# Editing a nanobody against UPF0235 protein Acid_4414

The target is the bacterial UPF0235 protein Acid_4414: MARLTVRVHPRARRSEITGRLGDAWKLALAAPPVDGKANDECVRFLAGWAGVPRSRVRIVTGLTSRIKVVEIEGVPQEDLERRLKASP

The starting nanobody is: QVQLQESGGGVVGPGGSLRLACAFSGRTSSVIAVAWFRQTPGEERDFVAAIRRSIGLKSYGDFVEGRFTITRDNAKNTVNLQMNFLKPEDTADYYCAARLDYYGNSDFDYWGQGTQVTVSS

Co-folded model of the target and the binder:
């Protein structure tokens, strides 16, 4: 189980990891910040980036915040962090 | 546009090992991730393991408990699943599946036909 802190930036042209911000990763989301759409896109994008089904990814804190903690099941924390630094 | 073919299934006793292979062909440069799933009759598919092709990030289902290892060979367009310490509850049809991009609504776009693994006493 790995946790990733993201700062989300909705209303982007495309979803992407755009860089680091302190302890968090900046995450542009191609979704409006309403009706849980940004949360859905956050989960969808990170699942795709990690190569796992969406069911392995969930937002554990920050459902109404731009700063979110996301869990990815079955991935070691150290491995996730190493791969984030390597490339999107 | 991508075809997947599983191989390596068979019958083994408890504690045995099998190595499954997933060969994919077609527009293989578009494949970003390959996963293994399994299914028993009357049940939903369970996630077994996944690997991101370019960065090698691996993920495993909880029931794997360190017994399986997913690996890739990008030059041969194959992904393998080494299964050790097999238990009767690992008996299932095993499927590989491919994901082609981050931005689609589907988790996995293409599926193989499956290979049967039977662990019998």
């Amino acid at each position: 189980m790995a946790r990733l802190t993201v700062r989300v930036h909705p209303r982007a042209r495309r979803s992407e990891i755009t860089g680091r911000l302190g302890d968090a990763w900046k995450l542009a989301l191609a979704a409006p910040p309403v009706d849980g759409k940004a949360n859905d896109e956050c989960v969808r994008f990170l699942a795709g980036w990690a190569g796992v089904p969406r069911s392995r990814v969930r937002i554990v804190t920050g459902l109404t915040s731009r700063i979110k903690v996301v869990e990815i099941e079955g991935v070691p924390q150290e491995d996730l962090e190493r791969r984030l630094k390597a490339s999107p | 546009q991508v075809q997947l073919q599983e191989s390596g299934g068979g019958v083994v006793g408890p504690g045995g090992s099998l190595r499954l292979a997933c060969a994919f062909s077609g527009r293989t440069s578009s494949v970003i991730a390959v996963a293994w799933f399994r299914q028993t009759p009357g049940e939903e598919r369970d996630f077994v393991a996944a690997i991101r092709r370019s960065i090698g990030l691996k993920s495993y289902g909880d029931f794997v408990e360190g017994r399986f290892t997913i690996t890739r060979d990008n030059a041969k367009n194959t992904v393998n699943l080494q299964m050790n310490f097999l238990k009767p509850e690992d008996t299932a049809d095993y499927y590989c599946a491919a994901r082609l991009d981050y931005y689609g609504n589907s988790d996995f776009d293409y599926w193989g036909q499956g290979t049967q693994v039977t662990v019998s006493s």

The site centers on the target's helix from Arg44 to Ala50 and the following loop, Gly51 to Pro53. Around it lie Arg13 to Ser15, Arg54, Arg56, the Glu73 loop and the helix bearing Arg83. All structures and binding changes here are computed, not measured. Numbering is sequential along each chain, and edited positions are always the binder's.

Step 1. The predicted effect of isoleucine 32 to lysine, isoleucine 55 to arginine and asparagine 105 to glycine is weaker binding than the starting design. No reliable pose emerges. Ile55 in CDR2 rests against the target's Trp49 and Arg83, so an arginine there may meet charge repulsion.

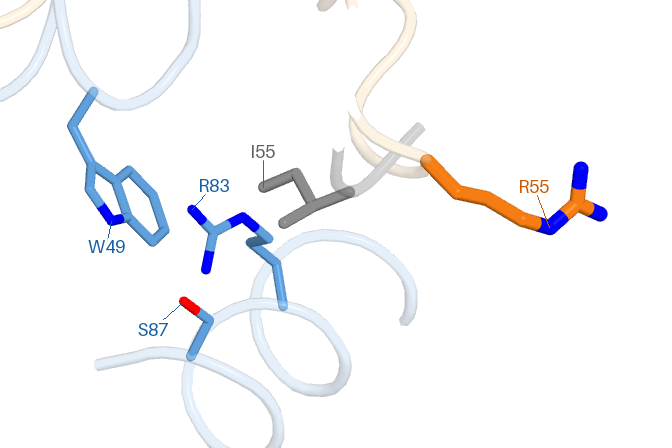
Isoleucine 55 to arginine near target Trp49 and Arg83, with the old side chain gray, the new one orange and target residues blue. Each close-up shows one of several predicted models, with close polar atoms joined by dashes; some don't hold up in repeat predictions, and the text doesn't count them.

Step 2. Think of arginine 52 to lysine with serine 59 to glutamine as a predicted downgrade. The original CDR2 residues hydrogen-bond to the target backbone at Trp49 and Glu73, respectively. The replacements may not reproduce that geometry, though their placement is uncertain. The starting design stays.

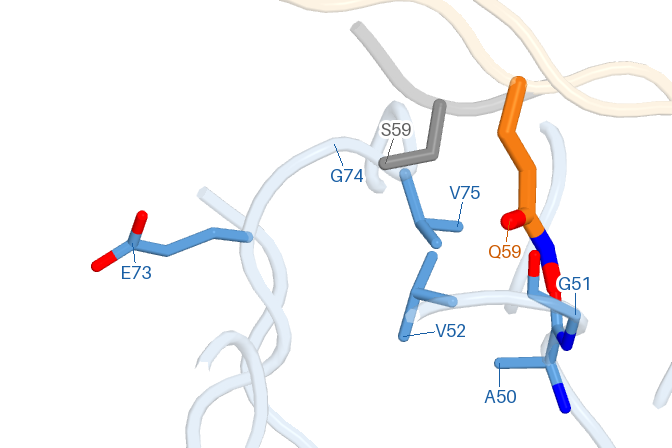
Serine 59 to glutamine near target Val52, Glu73 and Gly74.

Step 3. Carrying serine 59 to alanine and arginine 99 to methionine, the binder is predicted to far outperform the starting design. Ala59 gives up the Glu73 hydrogen bond, while Met99 in CDR3 covers the target's Gly51 as well as Gly48. A flexible, uncharged chain plausibly suits this exposed backbone better than arginine. Both edits are kept.

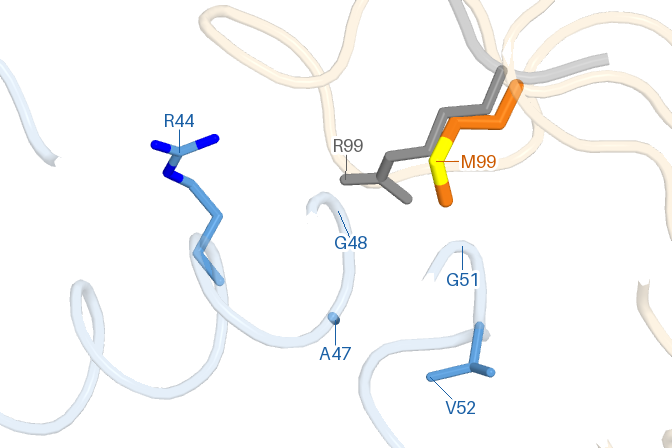
Arginine 99 to methionine near target Gly48 and Gly51.

Step 4. Judged against the best design so far, alanine 59 to proline with glycine 104 to arginine greatly reduces predicted binding. The model finds no dependable pose. Proline may distort the backbone beside the target's Glu73 loop, and Arg104 would bring positive charge toward the target's Arg44.

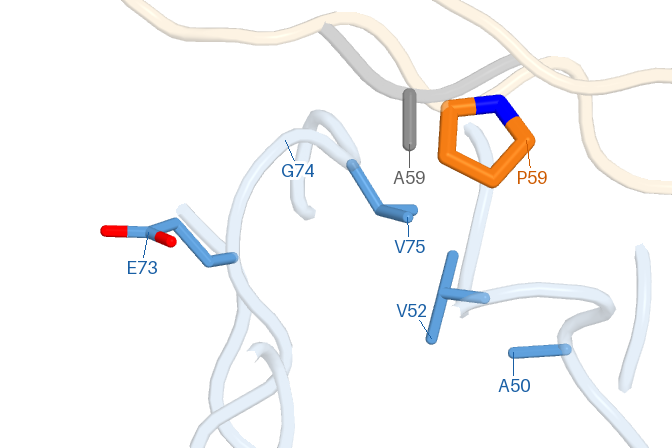
Alanine 59 to proline near target Val52, Glu73 and Gly74.

Step 5. Serine 54 to lysine with aspartate 107 to glutamate is a predicted upgrade, and both carry forward. Position 54 makes no lasting contact before or after, and either acid at 107 forms a salt bridge with the target's Arg54. The contacts do not explain the gain.

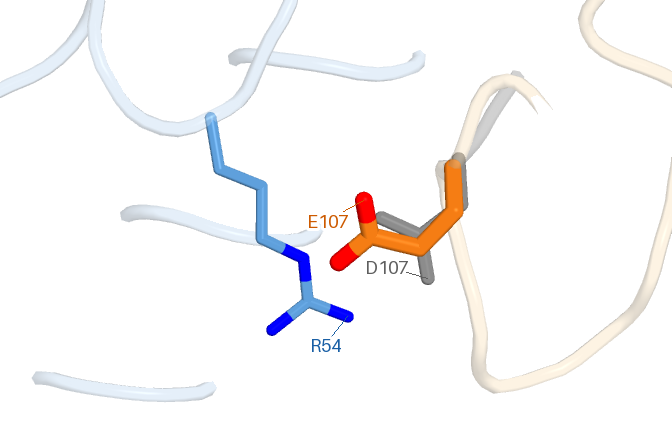
Aspartate 107 to glutamate beside target Arg54.

Step 6. With isoleucine 32 to valine, isoleucine 55 to threonine and tyrosine 103 to alanine, the binder is expected to fall far short of the best design so far. Thr55 still meets the target's Arg83, but Val32 loses a faint touch on Gly48, and the binder's Ser106 loses its hydrogen bonds to Arg44. Tyr103 has no steady contact here, so its removal may act through CDR3's shape.

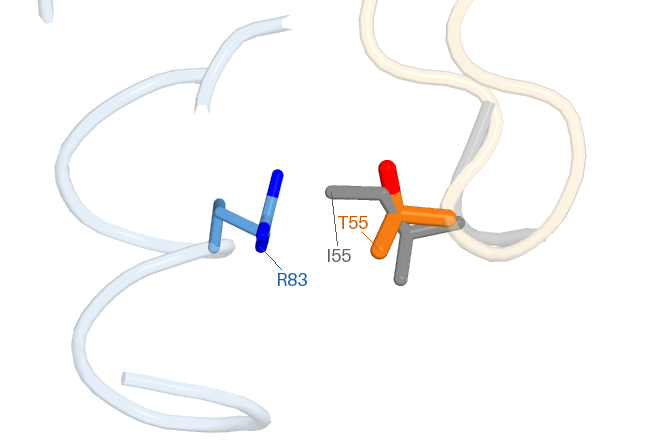
Isoleucine 55 to threonine beside target Arg83.

Step 7. The computed effect of isoleucine 55 to valine with phenylalanine 108 to isoleucine is a large reduction in binding. Phe108 in CDR3 lies against the target's Val52 and Pro53, and aromatic rings pack well on proline. Losing that ring may matter, though the variant's pose is unresolved.

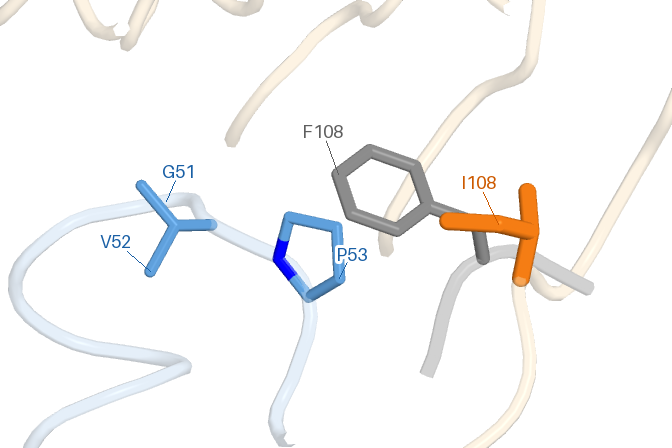
Phenylalanine 108 to isoleucine, overlaid on the earlier pose, near target Val52 and Pro53.

Step 8. Think of isoleucine 55 to valine, glycine 104 to arginine and glutamate 107 to leucine as a steep predicted downgrade. No clear pose results. Leucine cannot keep the salt bridge to the target's Arg54, and the other edits each appeared in an earlier large loss, so the cause is unassigned.

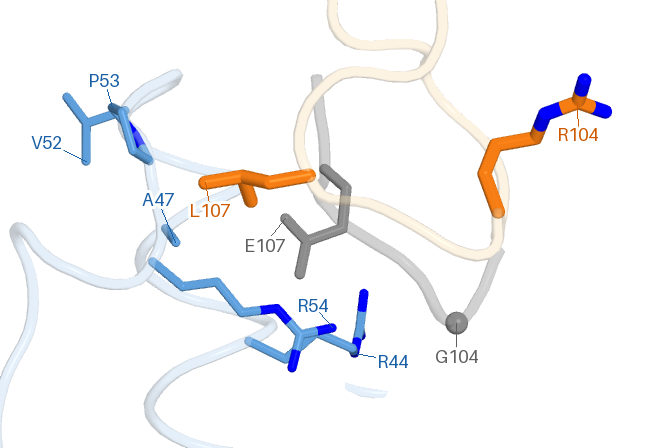
Glutamate 107 to leucine and glycine 104 to arginine, overlaid on the earlier pose, near target Arg44 and Arg54.

Step 9. The binder carrying isoleucine 32 to lysine and alanine 33 to serine is predicted to outperform the best design so far, and replaces it. These CDR1 residues add hydrogen bonds to the target backbone, Lys32 at Gly48 and Ser33 at Gly51. Those bonds may outweigh others lost by the binder's Arg52 and Ser106. Lys32 also appeared in step 1, so that loss may reflect its companions.

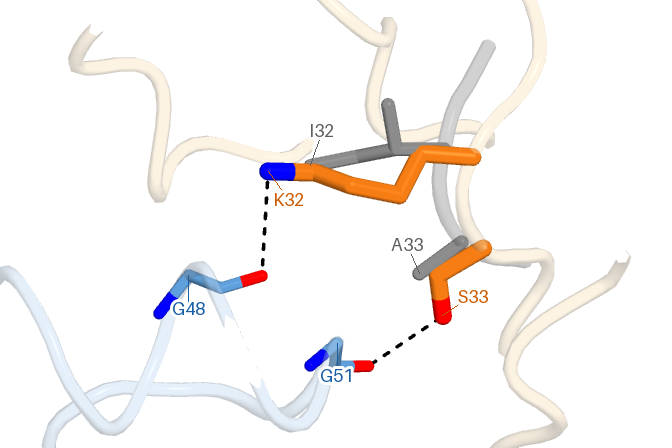
Alanine 33 to serine and isoleucine 32 to lysine beside target Gly48 and Gly51.

Step 10. Serine 33 to alanine with alanine 59 to serine reduces predicted binding. These reversions lose the hydrogen bond to the target's Gly51 and recover the one to Glu73. The trade appears unfavorable, although neither edit is tested alone, and it is not kept.

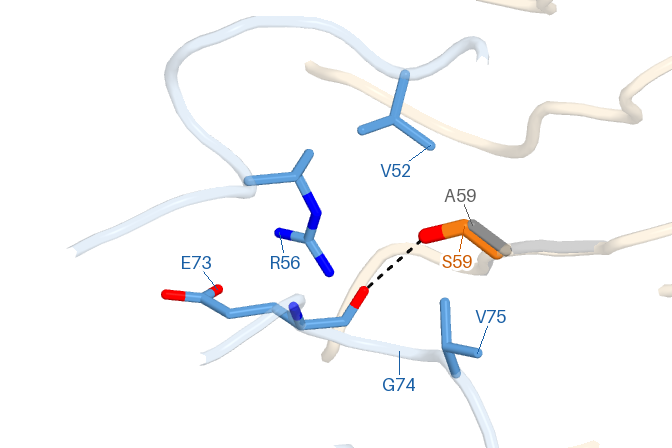
Alanine 59 to serine near target Glu73 and Gly74.

Step 11. Serine 33 to lysine with glycine 56 to leucine is a major downgrade in modelled binding. Ser33 sits against the target's Gly51, and Gly56 in CDR2 grazes Arg83. Larger side chains may crowd both places, but there is no trustworthy pose to confirm it.

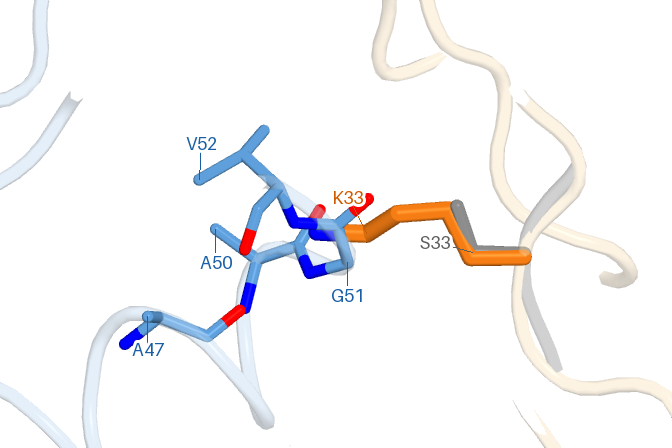
Serine 33 to lysine, overlaid on the earlier pose, near target Ala50 and Gly51.

Step 12. With arginine 52 to serine, leucine 57 to tryptophan and phenylalanine 108 to leucine, the binder is predicted to trail the best design so far badly. Its placement is uncertain. Serine probably cannot reach the target's Trp49 backbone, tryptophan may overfill Leu57's niche among Ala50, Val75, Asp79 and Arg83, and the ring against Pro53 is gone.

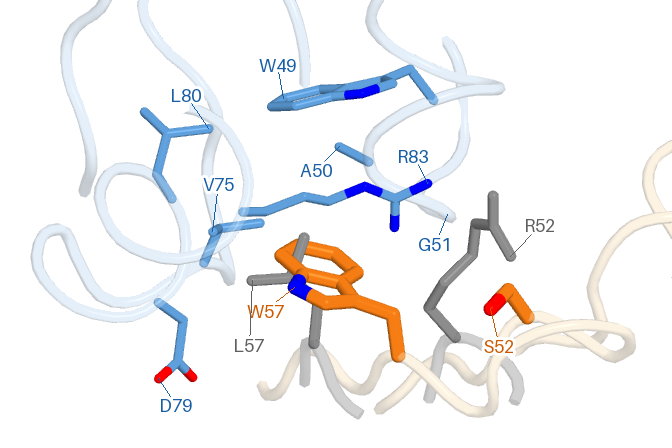
Leucine 57 to tryptophan and arginine 52 to serine near target Trp49, Val75 and Arg83.

Step 13. The effect of serine 33 to threonine, glycine 56 to leucine and methionine 99 to serine is a large predicted reduction. Ser33 and Met99 both contact the target's Gly51, so adding a branch to one and shortening the other may spoil a shared fit. The model settles on no pose.

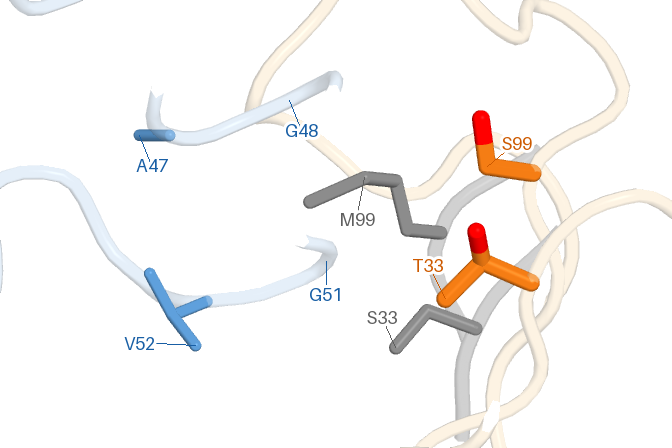
Methionine 99 to serine and serine 33 to threonine near target Gly48 and Gly51.

Step 14. Think of lysine 32 to tyrosine with methionine 99 to threonine as a large predicted downgrade. Tyr32 trades the hydrogen bond to the target's Gly48 for packing and a hydrogen bond at Trp49. Thr99 loses hold of Gly51, and CDR3 also sheds contacts with Ser15 and Arg44, suggesting that the long methionine helps seat this loop.

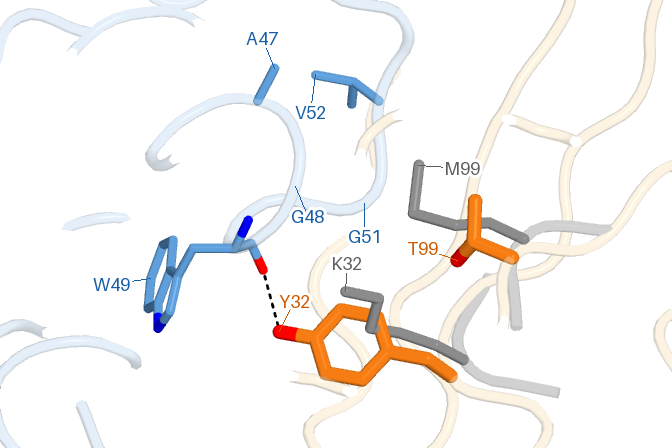
Lysine 32 to tyrosine and methionine 99 to threonine near target Gly48, Trp49 and Gly51.

Step 15. Carrying isoleucine 55 to tyrosine, methionine 99 to threonine and phenylalanine 108 to tyrosine, the binder is expected to bind far more weakly than the best design so far. No firm pose is found. Methionine is again removed, while the tyrosines may crowd the target's Trp49 and force a hydroxyl toward nonpolar Val52 and Pro53.

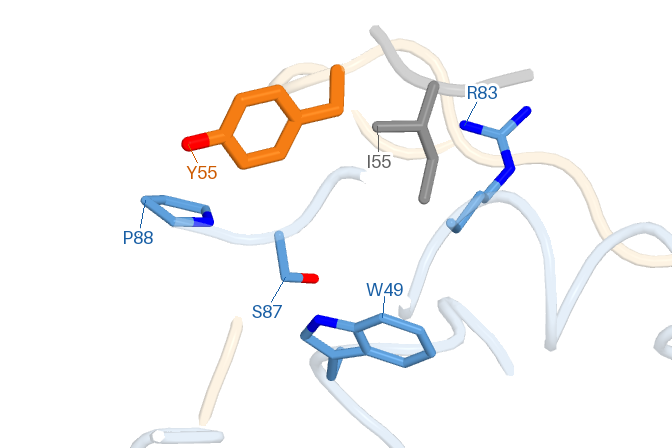
Isoleucine 55 to tyrosine near target Trp49 and Arg83.

Step 16. The predicted effect of isoleucine 55 to glutamate, glutamate 107 to aspartate and aspartate 109 to serine is an improvement, and all are kept. Glu55 gives up packing on the target's Trp49 but forms a salt bridge with Arg83, plausibly offsetting the binder's nearby Arg52. Position 107 loses its bridge to the target's Arg54, and 109 has no steady contact either way. The binder's Lys32 now rests on Gly48 without a hydrogen bond.

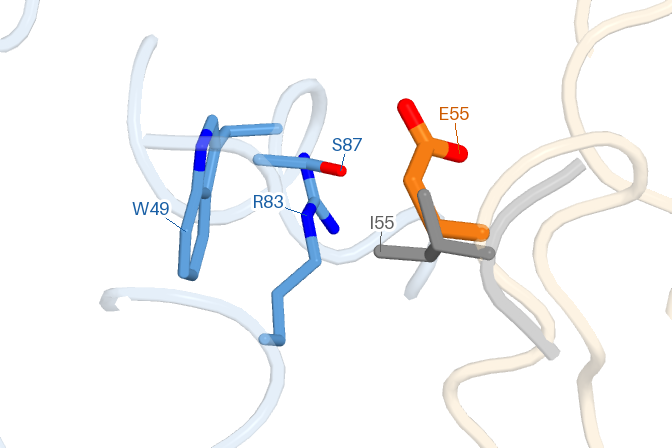
Isoleucine 55 to glutamate near target Trp49 and Arg83.

Step 17. Arginine 52 to phenylalanine, tyrosine 103 to arginine and serine 106 to arginine amount to a severe predicted downgrade, with no credible pose. Phenylalanine cannot keep the side-chain hydrogen bond to the target's Trp49, and the new arginines would probably be repelled by the target's Arg14 and Arg44.

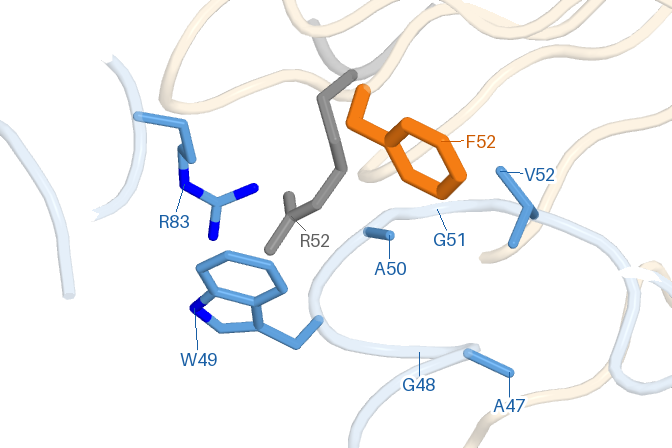
Arginine 52 to phenylalanine, overlaid on the earlier pose, near target Trp49, Gly51 and Arg83.

The best design overall comes from step 16. It has a confidently modelled interface and is predicted to bind far better than the start: QVQLQESGGGVVGPGGSLRLACAFSGRTSSVKSVAWFRQTPGEERDFVAAIRRKEGLKAYGDFVEGRFTITRDNAKNTVNLQMNFLKPEDTADYYCAAMLDYYGNSDFSYWGQGTQVTVSS

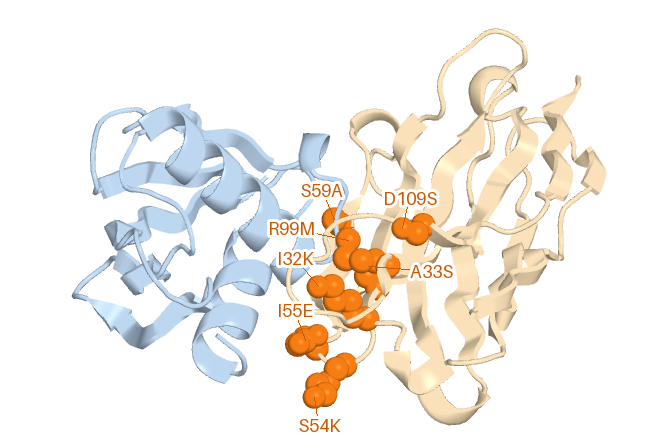
The final complex, with the target pale blue, the binder pale orange and side chains that differ from the start as orange spheres.

Because edits always come in groups, preferences at single positions are inferences. The predictions favor covering the target's exposed backbone from Gly48 to Gly51 with a small hydrogen-bonding serine at binder position 33, a long nonpolar methionine at 99, lysine at 32 and arginine at 52. They favor the binder's Phe108, with framework Phe37 and Phe47, around the target's Pro53, and the binder's Leu57 and a small Ala59 near the target's Val75. An acid at 55 suits the target's Arg83, whereas the salt bridge from 107 appears dispensable.

The predictions disfavor new arginines at 55, 103, 104 and 106, which face arginines on the target. They also argue against extra bulk at 33, 56 and 57, short polar residues at 99, and replacing the binder's Arg52 or Phe108.